Scientist: The binder covers a patch of the pre-rRNA-processing protein PNO1 made of a helix face, a neighbouring strand and a loop.

The target sequence is MGVVKSEHRKILVPVQRLGTIKKHWAEIYRPLVDEMKLQVRMCLKTKLLEMRTCAHTADDSAVQRGEDFVHAVLAGFSPEDSLVLLRLDGMFVEGFEIKDVRTLKNDHLPRAIGRIIGTSGKTKKAIENGTKTRVVVFGTKISLLGSEQNIRTARDAVCDLILGKPPGKIYNRLRVLAARKKERELF

The starting minibinder is MTIEELEKEFLKEYADELKDLKGLDREDAKGWFLMLYTSYFVDKINPDIIEKRGEKAFEKFEKELEEE

In silico complex, binder last:
Amino acid sequence: MGVVKSEHRKILVPVQRLGTIKKHWAEIYRPLVDEMKLQVRMCLKTKLLEMRTCAHTADDSAVQRGEDFVHAVLAGFSPEDSLVLLRLDGMFVEGFEIKDVRTLKNDHLPRAIGRIIGTSGKTKKAIENGTKTRVVVFGTKISLLGSEQNIRTARDAVCDLILGKPPGKIYNRLRVLAARKKERELF
Amino acid sequence: MTIEELEKEFLKEYADELKDLKGLDREDAKGWFLMLYTSYFVDKINPDIIEKRGEKAFEKFEKELEEE
């Protein structure tokens, strides 16, 4: 019997994300219970999503991976995309505020977001495919999911868009980099 | 305690939250119900049967609302 350190984590779910947790509850709790062997509960009064080790928990990273997974879902990644945080090593989520890249007036912020997403989401998808990442925009925050190197590449592309560089130049760079790397498909 | 006795305690403990499910469309109400149900039962019964039992419990809960 492998005995891991007893751990308990509590994650505060913002009120605006409660609906997301409810909508995807099975997709969230089942991997945590089935794959990580954690006990998981949601307390609506306190708005805490709680995870703890139990006798069946064999991986001493289980609670930390579970916490990273839940935070990714709360950041806006689909539960399916977030599963890499449970299943693979070397996967991370990195977030930053648009304002930390460039000071924008109120009327320029929607334009910056629009540039990142692009017509019908084409720009966002091009970044995701070219870097093997997932990109989420939630409010004024950008979150990136992937390997460390792929996140760095995606972050540079998103920052260039915020700074006003032409999307075509960014697509060309991403296409060249993707052709050289030939990395595993993440998504 | 039997699962039926635990379900009675679940309905009692979450009575206020369950009352708030009235008036929601069925899929929303089911979603909230199952989240509360799984949270109550995760450390009490085999996780593999929780979802099936929860769906059955929701159908019973739904029926009792109609009778009121």

How do they meet?

Colleague: The binder's second helix lies against target K22, W25 and Y29 on the helix, R41 and M42 on the strand, and L44 in the loop. Its third helix reaches target Y29, R30 and V33. All structures and outcomes here are computed, not measured.

Scientist: The first round makes L34K in the binder's second helix, where the leucine grazes target W25. What happens?

Colleague: It is predicted to bind more weakly than the start, and no reliable pose emerges. The leucine may support the binder's own fold in a way a charged lysine cannot.

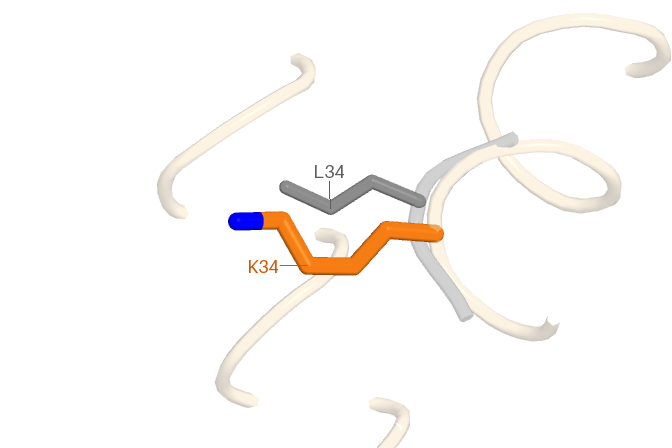
L34K, with no target residue near enough to draw; close-ups show old side chains in gray, new ones in orange and target residues in blue. Throughout, dashed lines are the polar contacts of just the one model drawn; the description keeps to bonds found in a majority of the models.

Scientist: What about E17K? That first-helix glutamate rests against target K45.

Colleague: This is a poorer predicted binder, with an uncertain placement. Putting one lysine beside another plausibly causes repulsion.

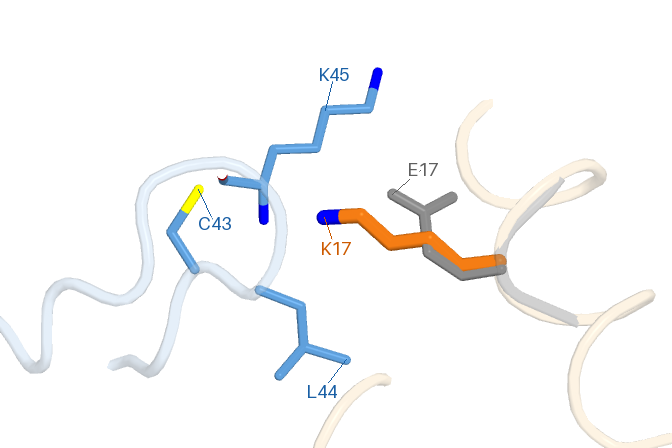
E17K overlaid on the earlier pose, with target C43, L44 and K45.

Scientist: And G31E, at a second-helix glycine that just brushes target K22?

Colleague: Predicted binding is weaker, and the pose is unresolved. An acid near lysine looks attractive, so the contacts don't explain this.

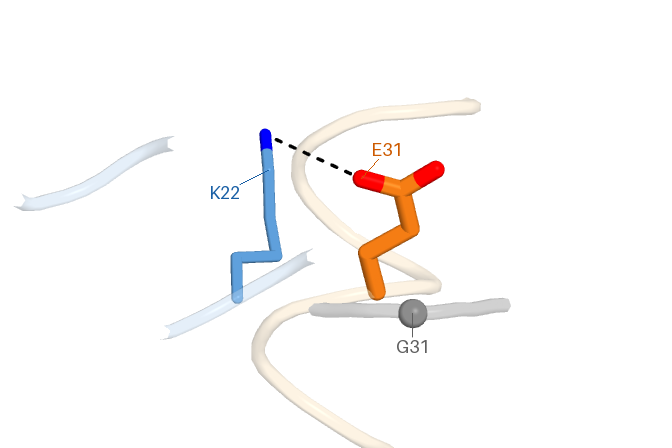
G31E beside target K22.

Scientist: Next come E17H, S39P and D43R. E17 touches target K45, while S39 meets target R41 and hydrogen-bonds to the M42 backbone. D43, in a binder loop, touches target Q39 and forms a salt bridge with R52.

Colleague: The trio is predicted to bind more weakly and has no dependable pose. Proline disrupts helices and lacks serine's hydroxyl, and arginine reverses a paired charge. Either could contribute.

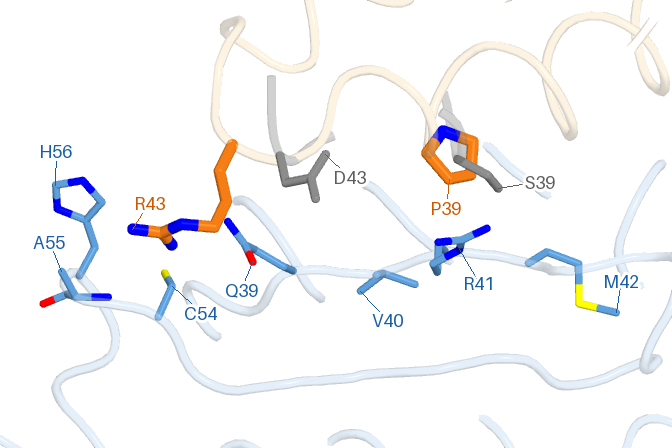
S39P and D43R overlaid on the earlier pose, near target Q39, R41 and M42.

Scientist: How about D28L, L34I and E51Q? D28 pairs with target K22, L34 skims W25, and E51, in the binder's third helix, leans on target Y29.

Colleague: They make a poorer predicted binder, without a trustworthy pose. Two negative charges disappear opposite a lysine- and arginine-rich surface, which may matter, though no mutation is isolated.

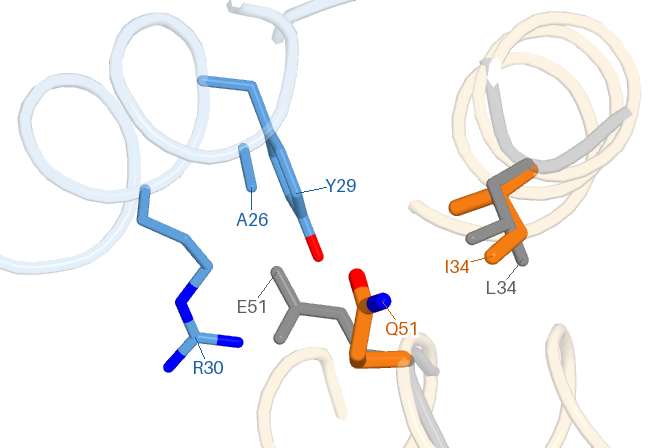
E51Q and L34I overlaid on the earlier pose, with target A26, Y29 and R30.

Scientist: Then L34K, D43L and E51M. The old residues meet target W25, target Q39 and R52, and target Y29, respectively.

Colleague: Predicted binding weakens and the placement is unclear. L34K is unfavorable alone, so we learn little about the other two. The start remains the running best.

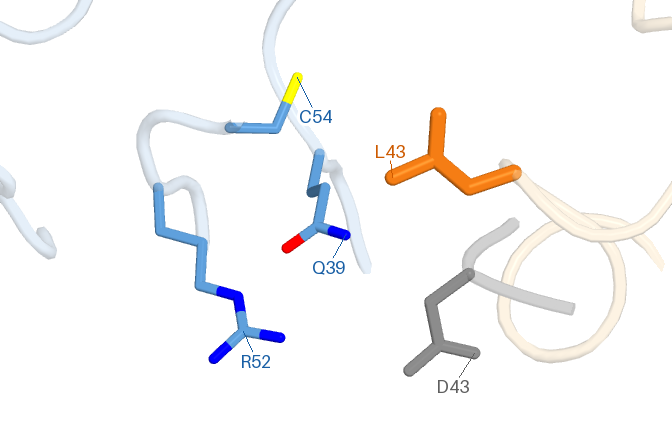
D43L with target Q39, R52 and C54.

Scientist: What does G31K do, at the glycine that brushes target K22?

Colleague: It is predicted to bind more tightly and becomes the running best. K31 lies against target K23, and binder E51 gains a salt bridge to R30. Binder D28 loses its bridge to K22, W32 its contact with L18, and P47 its backbone hydrogen bond to R30. Lysine's long hydrocarbon stem may supply packing and steady the helix, though charge alone would not suggest it.

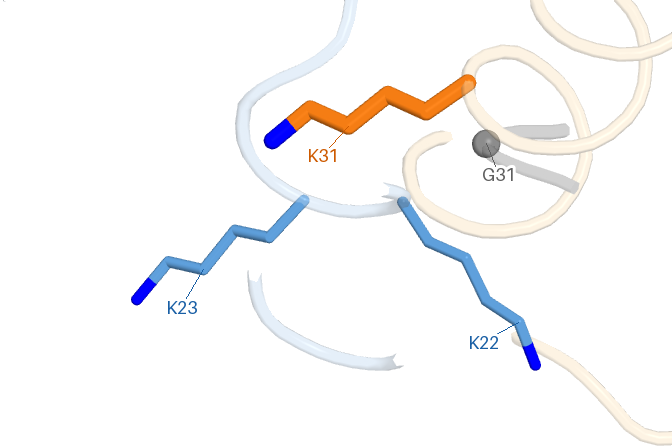
G31K with target K22 and K23.

Scientist: Now W32D, T38V and V42E, all in the second helix. W32 covers target K22 and L44, T38 hydrogen-bonds to W25 and touches Y29, and V42 sits on target Q39, V40 and R41.

Colleague: This is a far poorer predicted binder, with no credible pose. T38V removes a hydrogen-bonding hydroxyl, and V42E puts a charge at a packed site. Those are possible causes, but the three mutations can't be separated.

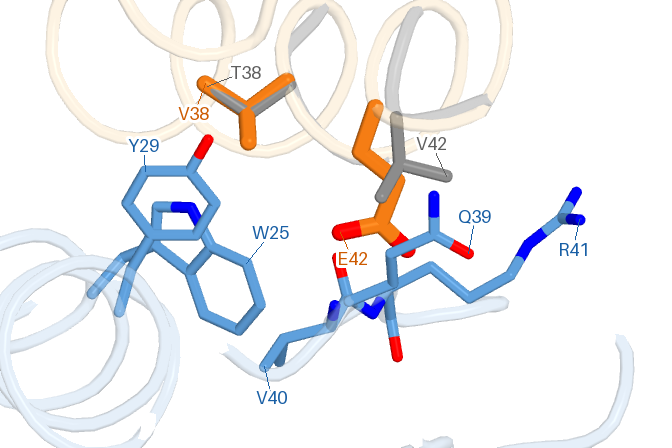
V42E and T38V overlaid on the earlier pose, with target W25, Y29 and Q39 to R41.

Scientist: And E51Q alone? The glutamate now lies against target R30 and forms a salt bridge with it.

Colleague: It is predicted to bind much more weakly, and the pose becomes unreliable. Glutamine keeps the shape but drops the charge, suggesting that this particular design leans on the bridge.

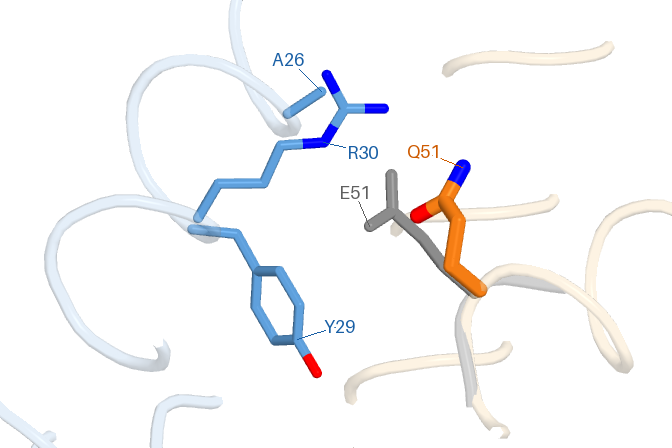
E51Q overlaid on the earlier pose, with target A26, Y29 and R30.

Scientist: What about E17D, T38F and E51V? E17 now only grazes target L44 and K45, T38 meets W25 and Y29, and E51 pairs with R30.

Colleague: Predicted binding is far weaker, with no settled placement. Phenylalanine could crowd the target's two aromatic rings and cannot keep the hydrogen bond, while valine gives up the bridge. The blame may be shared.

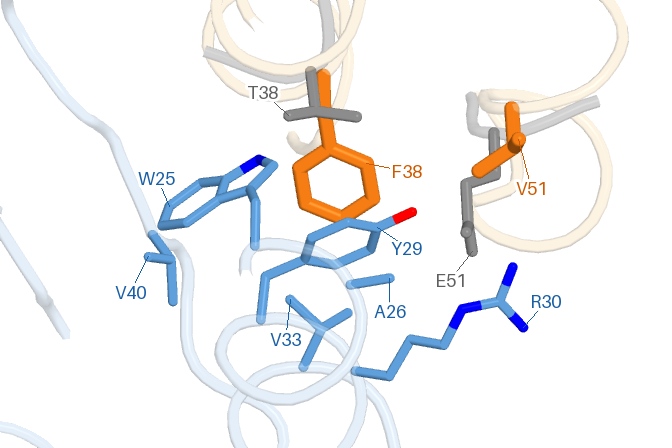
T38F and E51V with target W25, Y29 and R30.

Scientist: Next is M35F. This second-helix methionine nestles among target K22, W25, M42 and L44.

Colleague: The result is a much poorer predicted binder that cannot be placed with confidence. The site is largely hydrophobic, but a broad, rigid ring probably doesn't fit it.

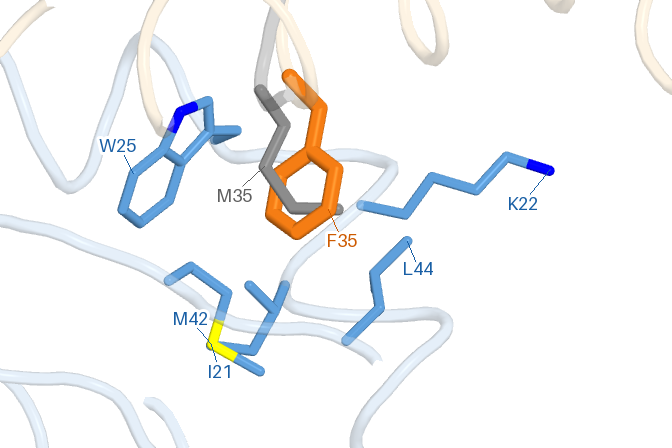
M35F among target I21, K22, W25, M42 and L44.

Scientist: And L6E, in the first helix, where the leucine has no lasting contact with the target?

Colleague: It is a better predicted binder and is carried forward. E6 stays clear of the target too, while binder P47 regains contact with V33. Any effect is presumably indirect, and the contacts don't establish a cause.

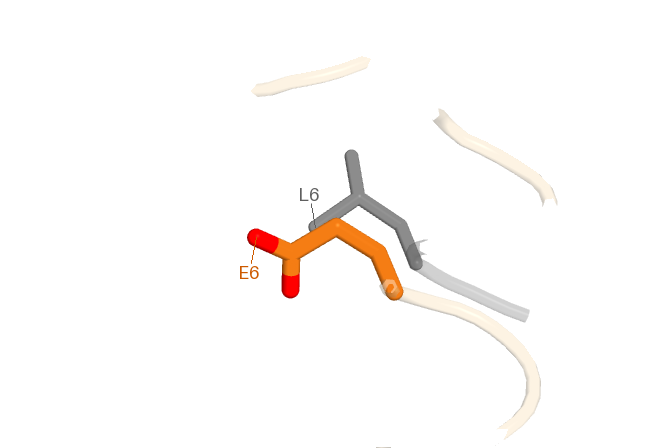
L6E, with no target residue near enough to draw.

Scientist: What about S39T? The serine touches target R41 and hydrogen-bonds to the M42 backbone.

Colleague: Predicted binding is much weaker, and no convincing pose remains. Threonine keeps the hydroxyl, so its extra methyl may be too much this close to the target strand.

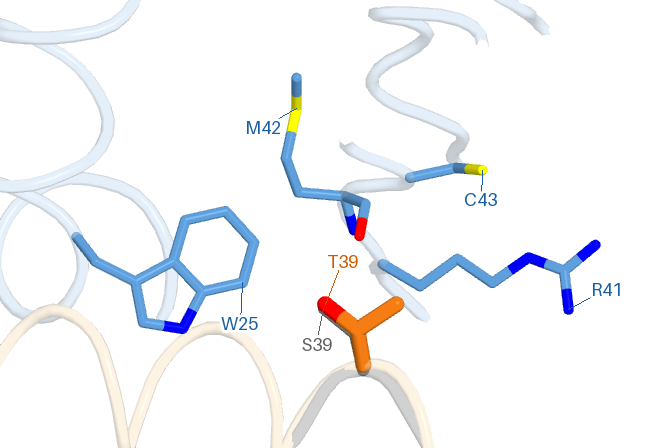
S39T overlaid on the earlier pose, with target W25, R41, M42 and C43.

Scientist: Then L34M, M35I and P47T. L34 grazes target W25, M35 contacts K22, W25, M42 and L44, and P47, in the binder's third helix, touches target V33.

Colleague: Together they are predicted to bind more tightly, giving a new running best. M34 still only grazes W25, and I35 meets target I21, W25 and M42. T47 reaches target Y29, R30, V33 and D34, hydrogen-bonding to D34. Binder E17 regains K45, D28 bridges to K22 again, and K31 shifts from K23 to K22, while E51 packs less against R30. Threonine's hydroxyl and isoleucine's compact shape may both help, but neither is tested alone.

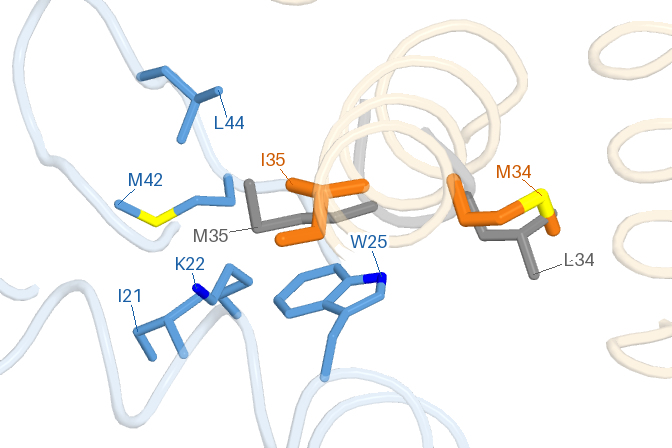
M35I and L34M with target I21, K22, W25, M42 and L44.

Scientist: How do E17N, K31Y and L36I fare? The old residues rest on target K45, K22 and L44, respectively.

Colleague: They give a far poorer predicted binder with an undetermined pose. Tyrosine may suit the site less than flexible lysine, or isoleucine's branching may spoil the fit against L44. The causes are entangled.

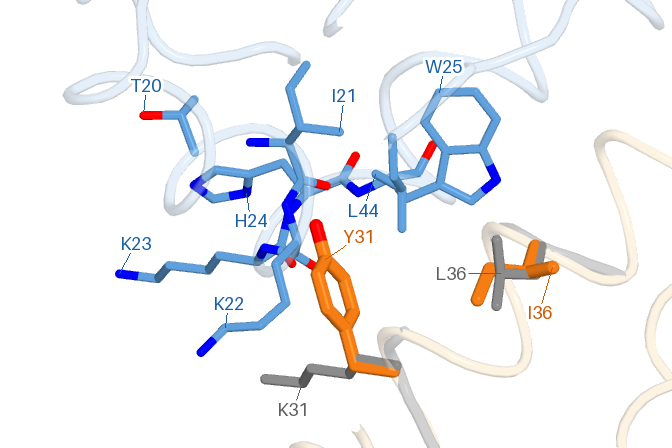
K31Y and L36I overlaid on the earlier pose, near target K22, K23 and L44.

Scientist: Now W32D, T38S and E51Q. W32 covers target L18, K22 and L44, and T38 hydrogen-bonds to W25 and touches Y29. E51 lies on target Y29, hydrogen-bonds to it and bridges to R30.

Colleague: This combination is predicted to bind more tightly and takes over as the running best. D32 still touches K22 and L44, and forms a salt bridge with K22 as D28 loses its own. S38 keeps threonine's contacts. Q51 keeps the Y29 hydrogen bond and lies against Y29 and R30. Binder K31 regains K23, and I35 trades I21 for K22 and L44.

Both W32D and E51Q appeared in poorer predicted binders earlier, so context evidently matters. Perhaps T47 now secures the third helix enough to make the R30 bridge dispensable.

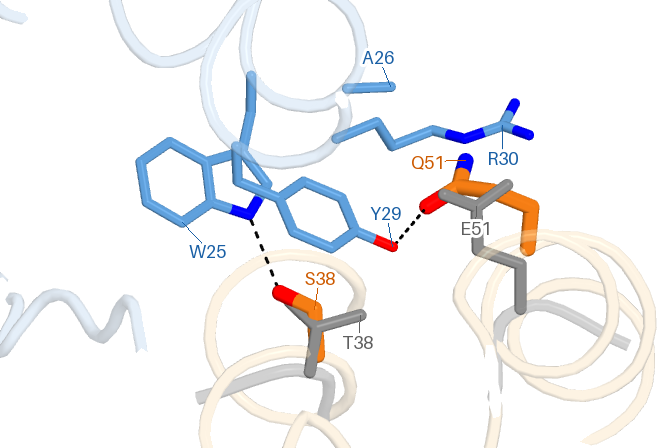
E51Q and T38S with target W25, A26, Y29 and R30.

Scientist: What about D32Y, S38T and L65V? D32 pairs with target K22 and touches L44, S38 meets W25 and Y29, and L65, in the third helix, makes no steady target contact.

Colleague: Predicted binding weakens sharply. Y32 touches K22 and L44 but cannot form the salt bridge, and T38 keeps Y29 without the W25 hydrogen bond. V65 stays off the target. Binder K31 also loses K23, and Q51 its packing on Y29. The lost polar bonds are a plausible cause, although threonine did make that hydrogen bond in earlier designs.

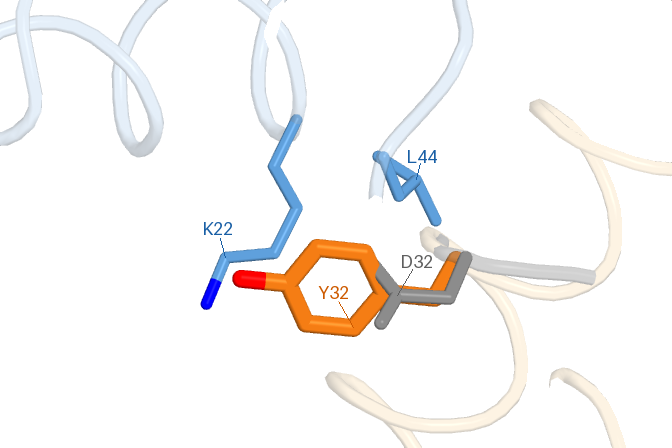
D32Y with target K22 and L44.

Scientist: And D20E, L36Q and I50F? D20, in the first helix, has no regular target contact. L36 rests on target L44, and I50, in the third helix, skims target Y29.

Colleague: That variant is predicted to bind far more weakly. The new residues have much the same neighbours, but polar glutamine is probably a worse partner for L44. Binder D43 gains a hydrogen bond to Q39, and binder K44 touches Y29. However, S39's backbone hydrogen bond and D43's salt bridge, both to target R41, disappear, as does V42's contact with V33. No single mutation can be blamed.

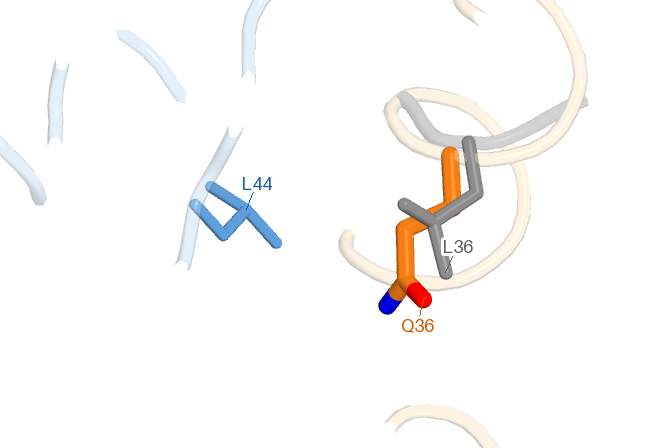
L36Q beside target L44.

Scientist: Which design is best overall?

Colleague: The one carrying L6E, G31K, W32D, L34M, M35I, T38S, P47T and E51Q. It is a far better predicted binder than the start, with a confidently modelled interface.

Its sequence is MTIEEEEKEFLKEYADELKDLKGLDREDAKKDFMILYSSYFVDKINTDIIQKRGEKAFEKFEKELEEE

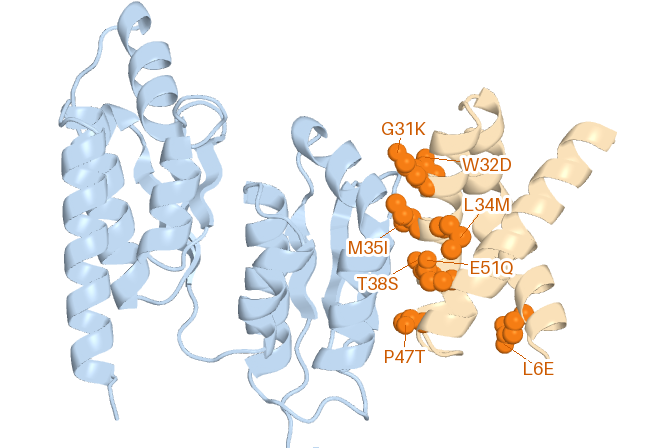
The whole final complex, with the target in pale blue, the binder in pale orange and side chains that differ from the start as orange spheres.

Scientist: So what does this target want from a binder?

Colleague: The predictions favor an aliphatic centre, with binder I35 against target W25, M42 and L44, L36 on L44, and V42 on V33. Beside it they favor small hydroxyl side chains, with binder S38 bonding to target W25 and S39 to the M42 backbone.

Around the rim, they favor acids facing the target's basic residues: binder E17 near K45, D32 with K22, D43 with R41 and D48 with R30. Binder K31 is an exception, lying along target K22 and K23. Binder T47 and Q51 add hydrogen bonds to target Y29, R30 and D34. Many of these preferences come from combined mutations and remain tentative.

Single mutations argue against lysine at binder positions 17 and 34, glutamate at 31, phenylalanine at 35 and threonine at 39. Removing the charge at 51 is favored only alongside other changes, so a mutation is best judged in the design that carries it.